# A helical minibinder against CutA

We began with a helical minibinder of 68 residues, set against the divalent-cation tolerance protein CutA from Shewanella. Every structure and every effect on binding described here was computed, and none was measured.

The target sequence: MQPEYLMVITTCPDHDCAQRIASALVQAKLAACVQIVSPVTSVYHWQEQVCQETEYPLHIKCQAKHYQQLQQELQNLHPYEVPQIVAVPLTYGLPAYFDWIKDTTQP

The starting binder: STEAERRARMNAKFDALVEAYESGASEERIRYELPIIIRAGPAVIARLLSPEQIARVNRIHDYLRSLQ

In silico complex, binder last:
């Protein structure tokens, strides 16, 4: 079975960026809700060295059928050339909550 | 997005990083600008920036590491 609902995850370099992207996705009716999560430390390699910085995750609730359009809008808005954009299926959930996602995402 | 458009965007990000560093911007500002470039990864960066530009990115990264 293909999932009907997703949580899409991206990470932003600061809170203003997170707010701008979250607002844009909700205004476009691509996302039903976007949570701006408490900052995380991202740890990764650059040039054989381990780097870290603070980032702000977005938890984006949406319908799977809009994923490609949502991904494109994230790419357009995101300041990184290769942003983290991944999705996890919402396998179980309150049916009324899923209905709300469906009713509020008509881009 | 064309390769030319990607190069223009990356060069604008490079210019922003260098401007921040050379103007004596805060460590916080420089730490904001650097990941915008290096998170693209070495293969993408090598295609979109010159070796001289990459050397400058690495020098700014080394500067930030020296402050730890």
């Amino acid at each position: 079975m293909q999932p009907e609902y997703l949580m899409v995850i991206t990470t932003c370099p600061d809170h203003d960026c997170a707010q701008r992207i979250a607002s844009a996705l909700v205004q476009a009716k691509l996302a039903a809700c976007v949570q701006i999560v408490s900052p995380v430390t991202s740890v990764y390699h650059w040039q054989e060295q381990v780097c870290q910085e603070t980032e702000y995750p977005l938890h984006i609730k949406c319908q799977a059928k809009h994923y490609q359009q949502l991904q494109q809008e994230l790419q357009n808005l995101h300041p990184y050339e290769v942003p983290q954009i991944v999705a996890v299926p919402l396998t179980y959930g309150l049916p009324a909550y899923f209905d709300w996602i469906k009713d509020t995402t008509q881009p | 997005s064309t390769e030319a458009e990607r190069r223009a965007r990356m060069n604008a990000k490079f210019d922003a990083l260098v401007e921040a560093y050379e103007s004596g911007a805060s460590e916080e500002r420089i730490r904001y600008e650097l990941p915008i470039i290096i998170r693209a990864g070495p293969a993408v960066i090598a295609r979109l920036l010159s070796p001289e530009q990459i050397a400058r990115v690495n020098r700014i990264h080394d500067y930030l590491r020296s402050l730890q």

The binder lay across several strands of the target and the loops beside them. From helix 1, R6, R9 and K13 formed salt bridges with the target's E81, and K13 also hydrogen-bonded to the backbone of P79. Helix 2 covered the middle of the site, with Y32 against the target's P13 and D14, P35 against E53, I36 against Y80, and I38 against Y44 and W46. Its R39 rested on Y44 and Y80 and paired with E53 and E55.

Further along, the binder's I45, N58 and H61 gathered around the target's W46. H61 also touched Q49 and C51, and R65 hydrogen-bonded to Q49.

Each round made substitutions in the best design so far, which we called the reference, and was judged against it. Substitutions always refer to binder residues.

## Helix 2 beside the target's E53

The first round tried P35→R. With this substitution, predicted binding improved. The proline had simply rested against the target's E53. The arginine kept that contact, extended to P13 and Y80, and hydrogen-bonded to the backbone of P13 and T54, while the binder's K13 lost its bond to P79.

Proline has no hydrogen to donate, whereas arginine carries several donors on a long, positively charged arm. That probably suited a spot offering backbone carbonyls beside a glutamate. R35 went into the reference.

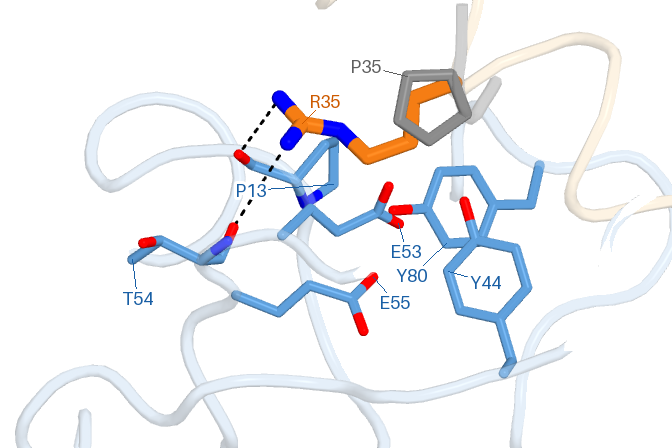
P35→R among the target's P13, E53, T54 and Y80, with the old side chain gray, the new one orange and target residues blue. Each close-up shows one of several predicted models, with close polar atoms joined by dashes; only those that persist from model to model count as bonds in the text.

## The surfaces around W46 and P79

Next came I36→V + H61→F. As a result of the pair, computed affinity increased. Valine touched the target's P79 and Y80, just as isoleucine had. At position 61, histidine had been contacting only W46 in the reference, and phenylalanine spread across W46, Q49 and C51. Salt bridges from the binder's K13 to E81 and from R39 to E53 were lost.

A nonpolar ring is a plausible partner for a tryptophan and a cysteine, although this round alone could not divide the credit. Both substitutions were carried forward.

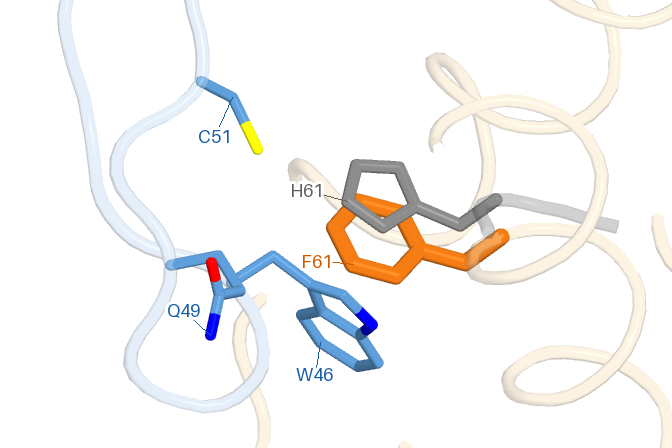
H61→F beside the target's W46, Q49 and C51.

Upon K13→R + R65→Y, the complex was predicted to form less readily. K13 had only grazed the target's P79 and E81, and arginine made a backbone hydrogen bond to the former and a salt bridge to the latter. Tyrosine at 65 gave up the contact with Q49, lying on C51 and bonding to E53 instead. The binder's R35 also lost its bond to the T54 backbone.

The new contacts looked reasonable, yet they did not add up to a gain. We could not tell which substitution was responsible, and neither was kept.

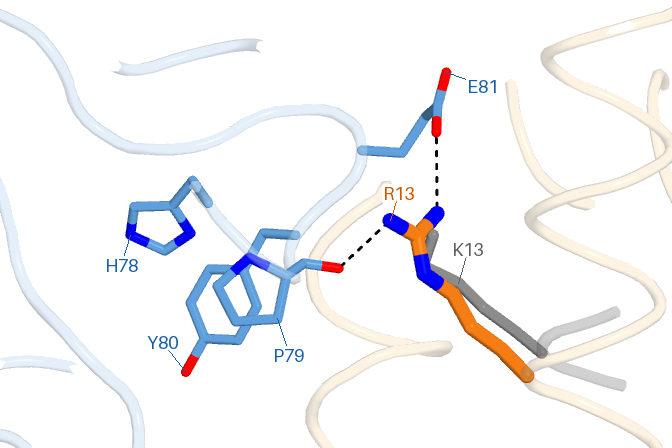
K13→R near the target's P79, Y80 and E81.

I38→L + R65→Q, compared with the reference, was predicted to reduce affinity sharply. Isoleucine had touched both Y44 and W46 of the target, but leucine reached only W46. Glutamine at 65 still hydrogen-bonded to Q49, without lying against it as arginine had. The binder's P42 also came away from W46.

Leucine and isoleucine are the same size but branch at different carbons, which can matter between aromatic rings. That was a possible explanation, since the two substitutions were tested together, and the reference stayed as it was.

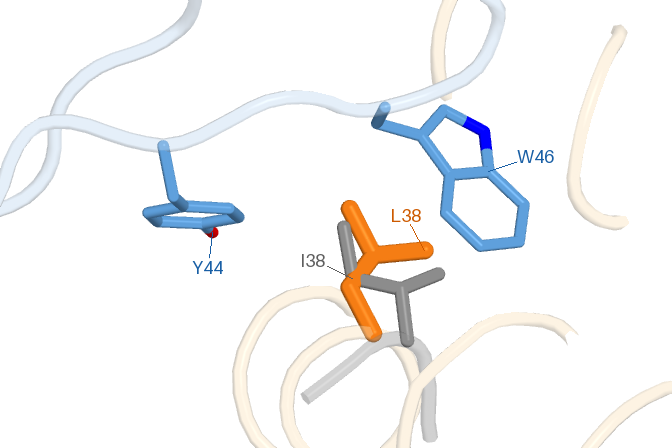
I38→L next to the target's Y44 and W46.

Then we saw R65→K on its own, and the modelled interaction was undisturbed by it. Lysine left the target's Q49 and hydrogen-bonded to the backbone of V50, while the binder's R35 lost its bond to T54. Apparently one long, positive side chain could stand in for another at this edge, even with a different partner. The reference kept R65.

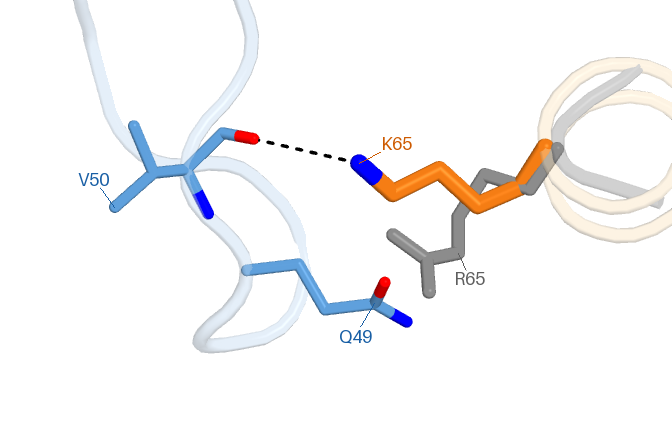
R65→K near the target's Q49 and V50.

With V36→I, predicted binding held steady. Both side chains lay against the target's P79 and Y80. Elsewhere, the binder's K13 regained its salt bridge to E81, and R35 lost one it had with E53.

This round restored the original residue at 36 while leaving F61 in place, so it pointed to H61→F as the main source of the earlier gain. Position 36 seemed content with either branched hydrophobic residue, and valine stayed.

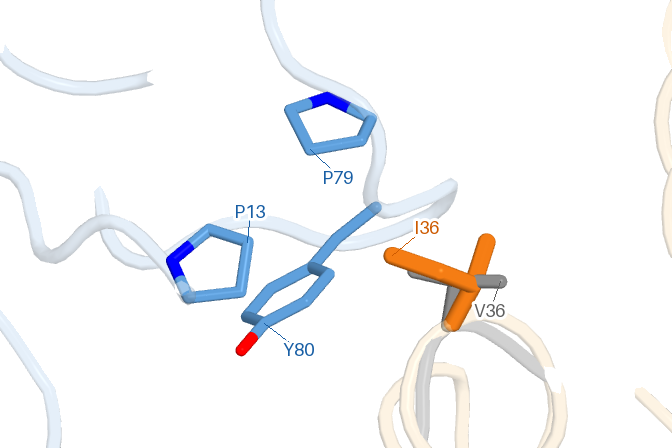
V36→I beside the target's P13, P79 and Y80.

As a result of Y32→H + F61→S, computed affinity decreased steeply. Histidine at 32 kept tyrosine's contact with the target's P13 and hydrogen-bonded to D14 instead of resting on it. Serine at 61 bonded to W46 but covered none of the surface that phenylalanine had. Around it, the binder's N58 switched from W46 to Q47, R65 found the W46 backbone, and P42 left W46. R35 again lost T54.

Both substitutions traded ring surface for a hydrogen bond. Such a bond must be paid for by shedding water, so it may have been poor compensation. Neither change was isolated, and both were dropped.

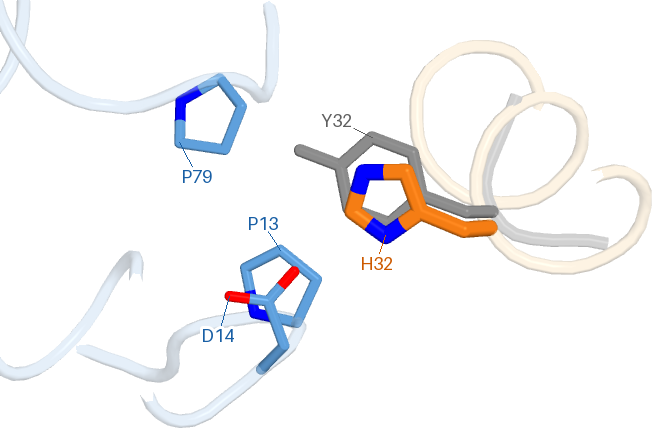
Y32→H near the target's P13, D14 and P79.

## Helices 1 and 3

Upon R6→Q, the complex was predicted to form as readily as before. Arginine had lain along the target's E81 and formed a salt bridge with it, and glutamine replaced this with a neutral hydrogen bond. The binder's R39 also recovered its salt bridge to E53. A full charge therefore seemed dispensable at position 6 when a polar link to E81 remained. With no gain, R6 was retained.

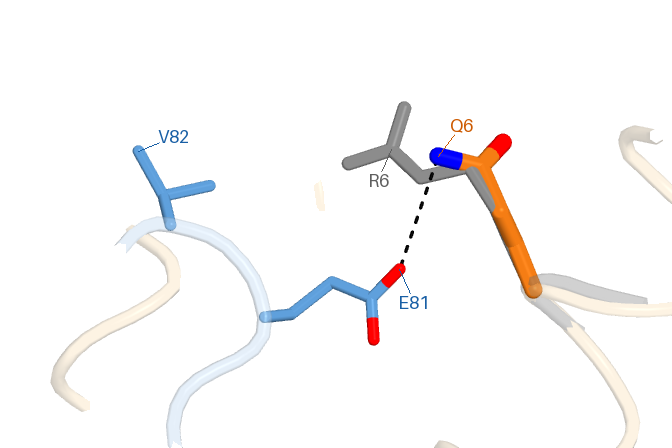
R6→Q beside the target's E81 and V82.

I45→V, compared with the reference, was predicted to enhance affinity. Valine touched the target's W46 just as isoleucine had, and the differences appeared around it. The binder's R31 gained a salt bridge to E53, P42 reached Q47, and N58 exchanged simple contact with Q47 for a hydrogen bond.

Removing a single methyl group may have let the binder settle a little differently against the target, although the contacts at 45 itself did not explain the gain. V45 joined the reference.

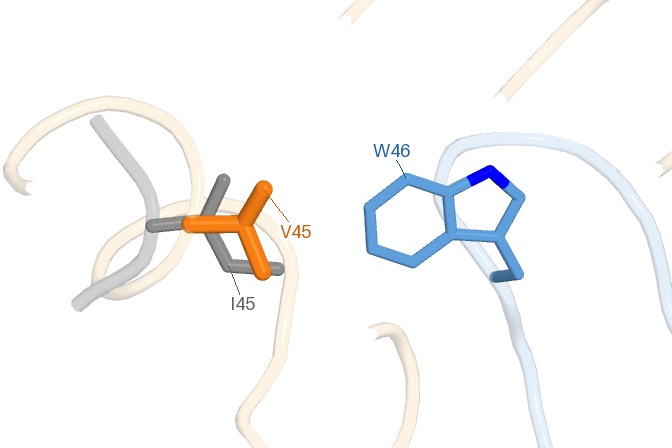
I45→V next to the target's W46.

The following round made P42→A + R65→Q, which left the modelled interaction undisturbed. Proline had touched the target's W46 and Q47, and alanine kept only Q47. Glutamine at 65 lost the hydrogen bond to Q49 and merely brushed that stretch of strand.

Neither lost contact appeared essential. Seeing Q65 tolerated here also cast suspicion on I38→L for the earlier drop, though the surrounding sequence differed. The reference was unchanged.

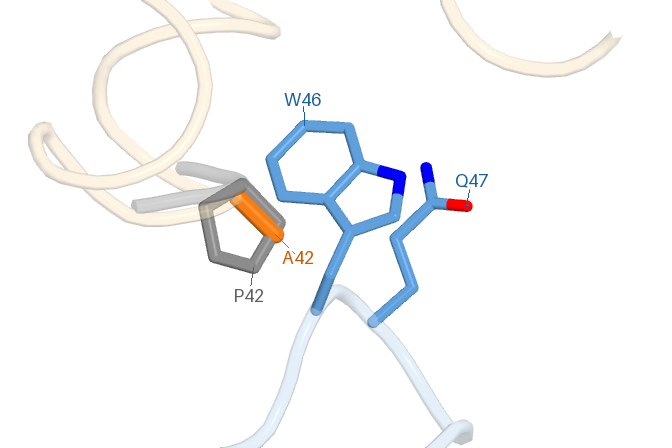
P42→A near the target's W46 and Q47.

## The target's glutamates and the rings beside them

With R35→Q + R39→W, predicted binding weakened greatly. Glutamine at 35 still touched the target's P13, E53 and Y80, and it hydrogen-bonded to Y80. However, it lacked arginine's backbone bonds to P13 and T54 and its salt bridge to E53. Tryptophan at 39 spread over S42, Y44, E55 and Y80 but could not supply the salt bridge to E55. Further off, the binder's contacts with Q47 and Q49 loosened.

Together these substitutions removed the positive charges at 35 and 39 from beside the target's glutamates, a likely reason for the loss. They were not kept.

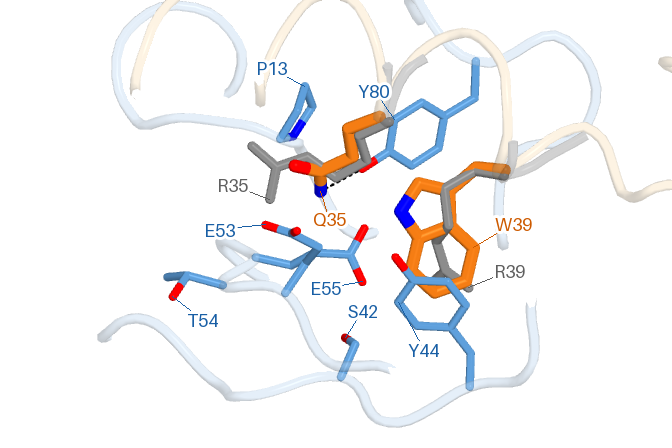
R35→Q + R39→W among the target's P13, Y44, E53, T54, E55 and Y80.

As a result of E28→R + A43→G, computed affinity held. Neither position made lasting contact with the target, before or after. The binder did lose the R31 salt bridge to E53 and the links from P42 and N58 to Q47. Those were the very contacts that had appeared with V45, a warning against leaning on them to explain its benefit. We stayed with the same reference.

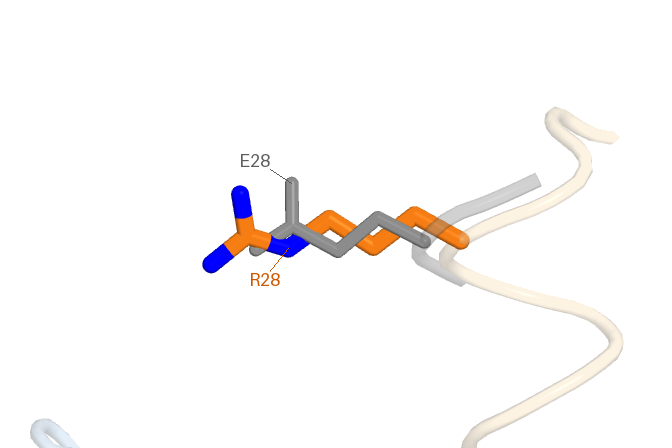
E28→R, with no target residue close enough to be drawn.

Upon R39→Y alone, the complex was predicted to form far less readily. Tyrosine kept the contacts with the target's Y44 and Y80, but it only lay against E55 where arginine had formed a salt bridge. The binder's R6 also stopped resting on E81, and P42 left Q47.

Arginine can lay its flat end against aromatic rings while also answering a negative charge. Tyrosine offered only the first of these, which probably explained the drop. R39 stayed.

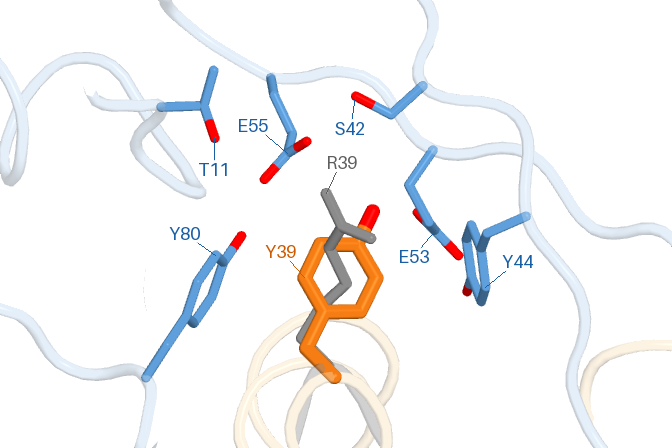
R39→Y among the target's Y44, E53, E55 and Y80.

R6→L, compared with the reference, was predicted to reduce affinity. Leucine hardly reached the target's E81, and the salt bridge from position 6 was gone. The binder's K13 picked up a bridge to E81, evidently without making up the difference, and P42 lost Q47. Unlike glutamine, leucine had no polar group to offer a carboxylate. It was set aside.

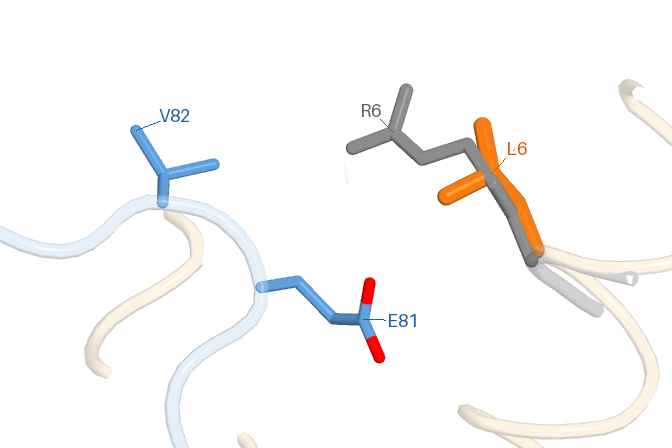
R6→L near the target's E81 and V82.

Due to R39→M, the modelled interaction was undermined. Methionine preserved the contacts with the target's Y44 and Y80 but lost the pairing with E55. The binder's R35 also lost T54, V36 lost P79, and P42 lost Q47.

The drop was smaller than with tyrosine, perhaps because a flexible chain fitted arginine's space more easily than a ring. Every replacement tried at 39 had lacked the positive charge, and the reference again kept arginine.

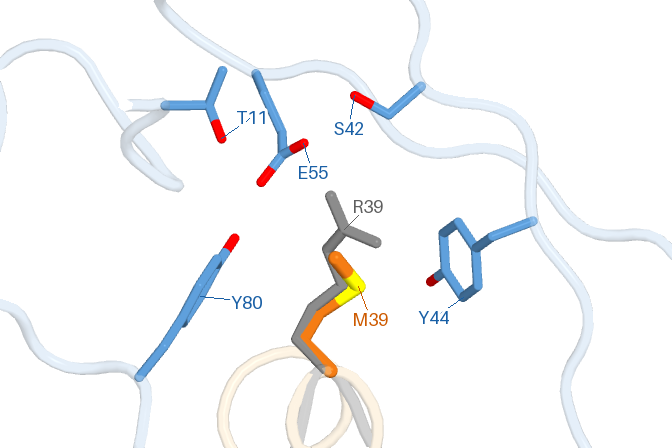
R39→M among the target's Y44, E55 and Y80.

## The flanks at Q47 and E81

With P42→L, predicted binding held steady. Leucine touched the target's W46 and Q47, as proline had. Elsewhere, the binder's K13 paired with E81, R31 lay against E53, and V44 reached V82. These extra contacts brought no clear benefit. Position 42 seemed tolerant of nonpolar residues of different sizes, and proline remained.

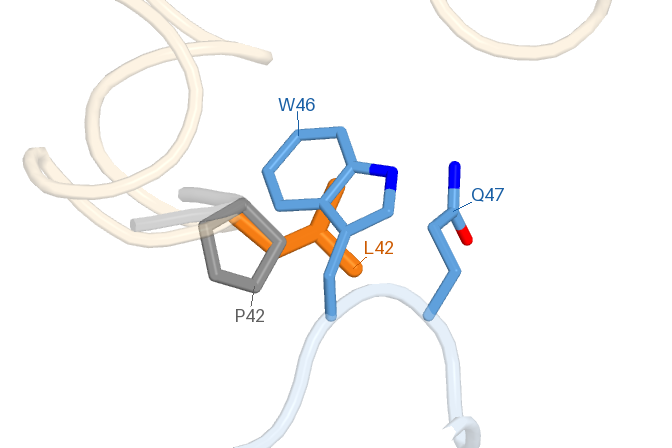
P42→L beside the target's W46 and Q47.

As a result of R6→Y, computed affinity decreased sharply. Tyrosine rested on the target's E81, but made neither arginine's salt bridge nor glutamine's hydrogen bond. The binder's K13 again paired with E81, while P42 and N58 lost their links to Q47.

Taken with the leucine result, this suggested that position 6 needed an actual polar bond to E81. The contacts did not clearly show why tyrosine fared worse than leucine. R6 was kept.

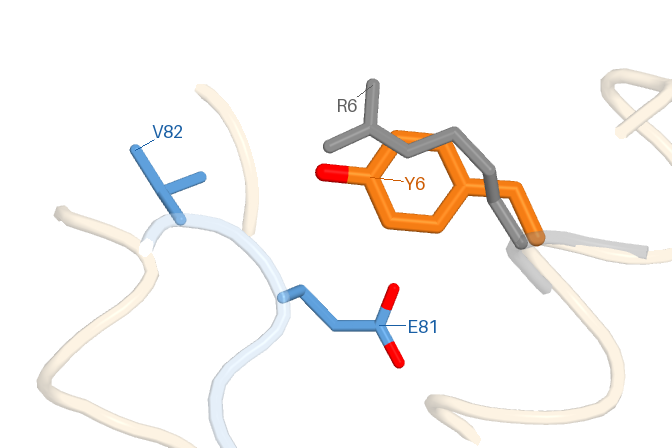
R6→Y near the target's E81 and V82.

## What CutA wanted from a binder

The best design overall carried P35→R + I36→V + I45→V + H61→F. It was predicted to bind far better than the starting design, with a confidently modelled interface.

Its sequence: STEAERRARMNAKFDALVEAYESGASEERIRYELRVIIRAGPAVVARLLSPEQIARVNRIFDYLRSLQ

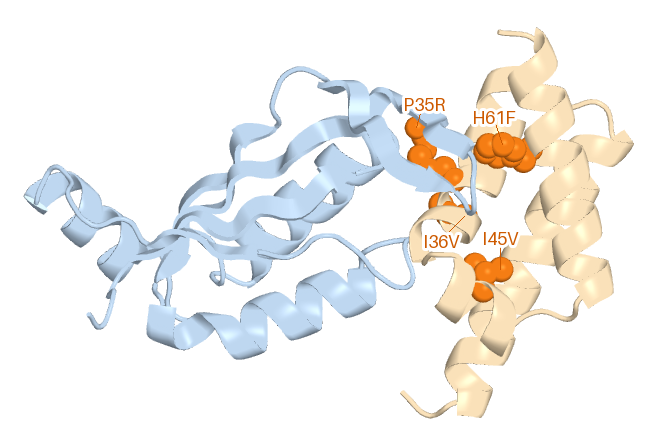
The whole final complex, with the target pale blue, the binder pale orange and side chains that differ from the start as orange spheres.

At the centre of the site, the predictions favored arginine at binder positions 35 and 39. R35 engaged the target's E53 and the backbone of P13 and T54, while R39 lay on Y44 and Y80 and paired with E55. At position 6, they favored a side chain that bonded to E81, either arginine or glutamine.

Around the target's W46, they favored nonpolar side chains, with phenylalanine at 61 and valine at 45. They also supported keeping I38 and Y32, though those were only changed in pairs. Position 36 accepted valine or isoleucine, and positions 42 and 65 allowed some variety.

The predictions argued against uncharged replacements at 39, especially aromatic ones, and against leucine or tyrosine at 6. More tentatively, they discouraged trading ring contacts for hydrogen bonds. Overall, they favored a binder that met the target's glutamates with positive or hydrogen-bonding side chains and covered W46 with well-fitted hydrophobic ones.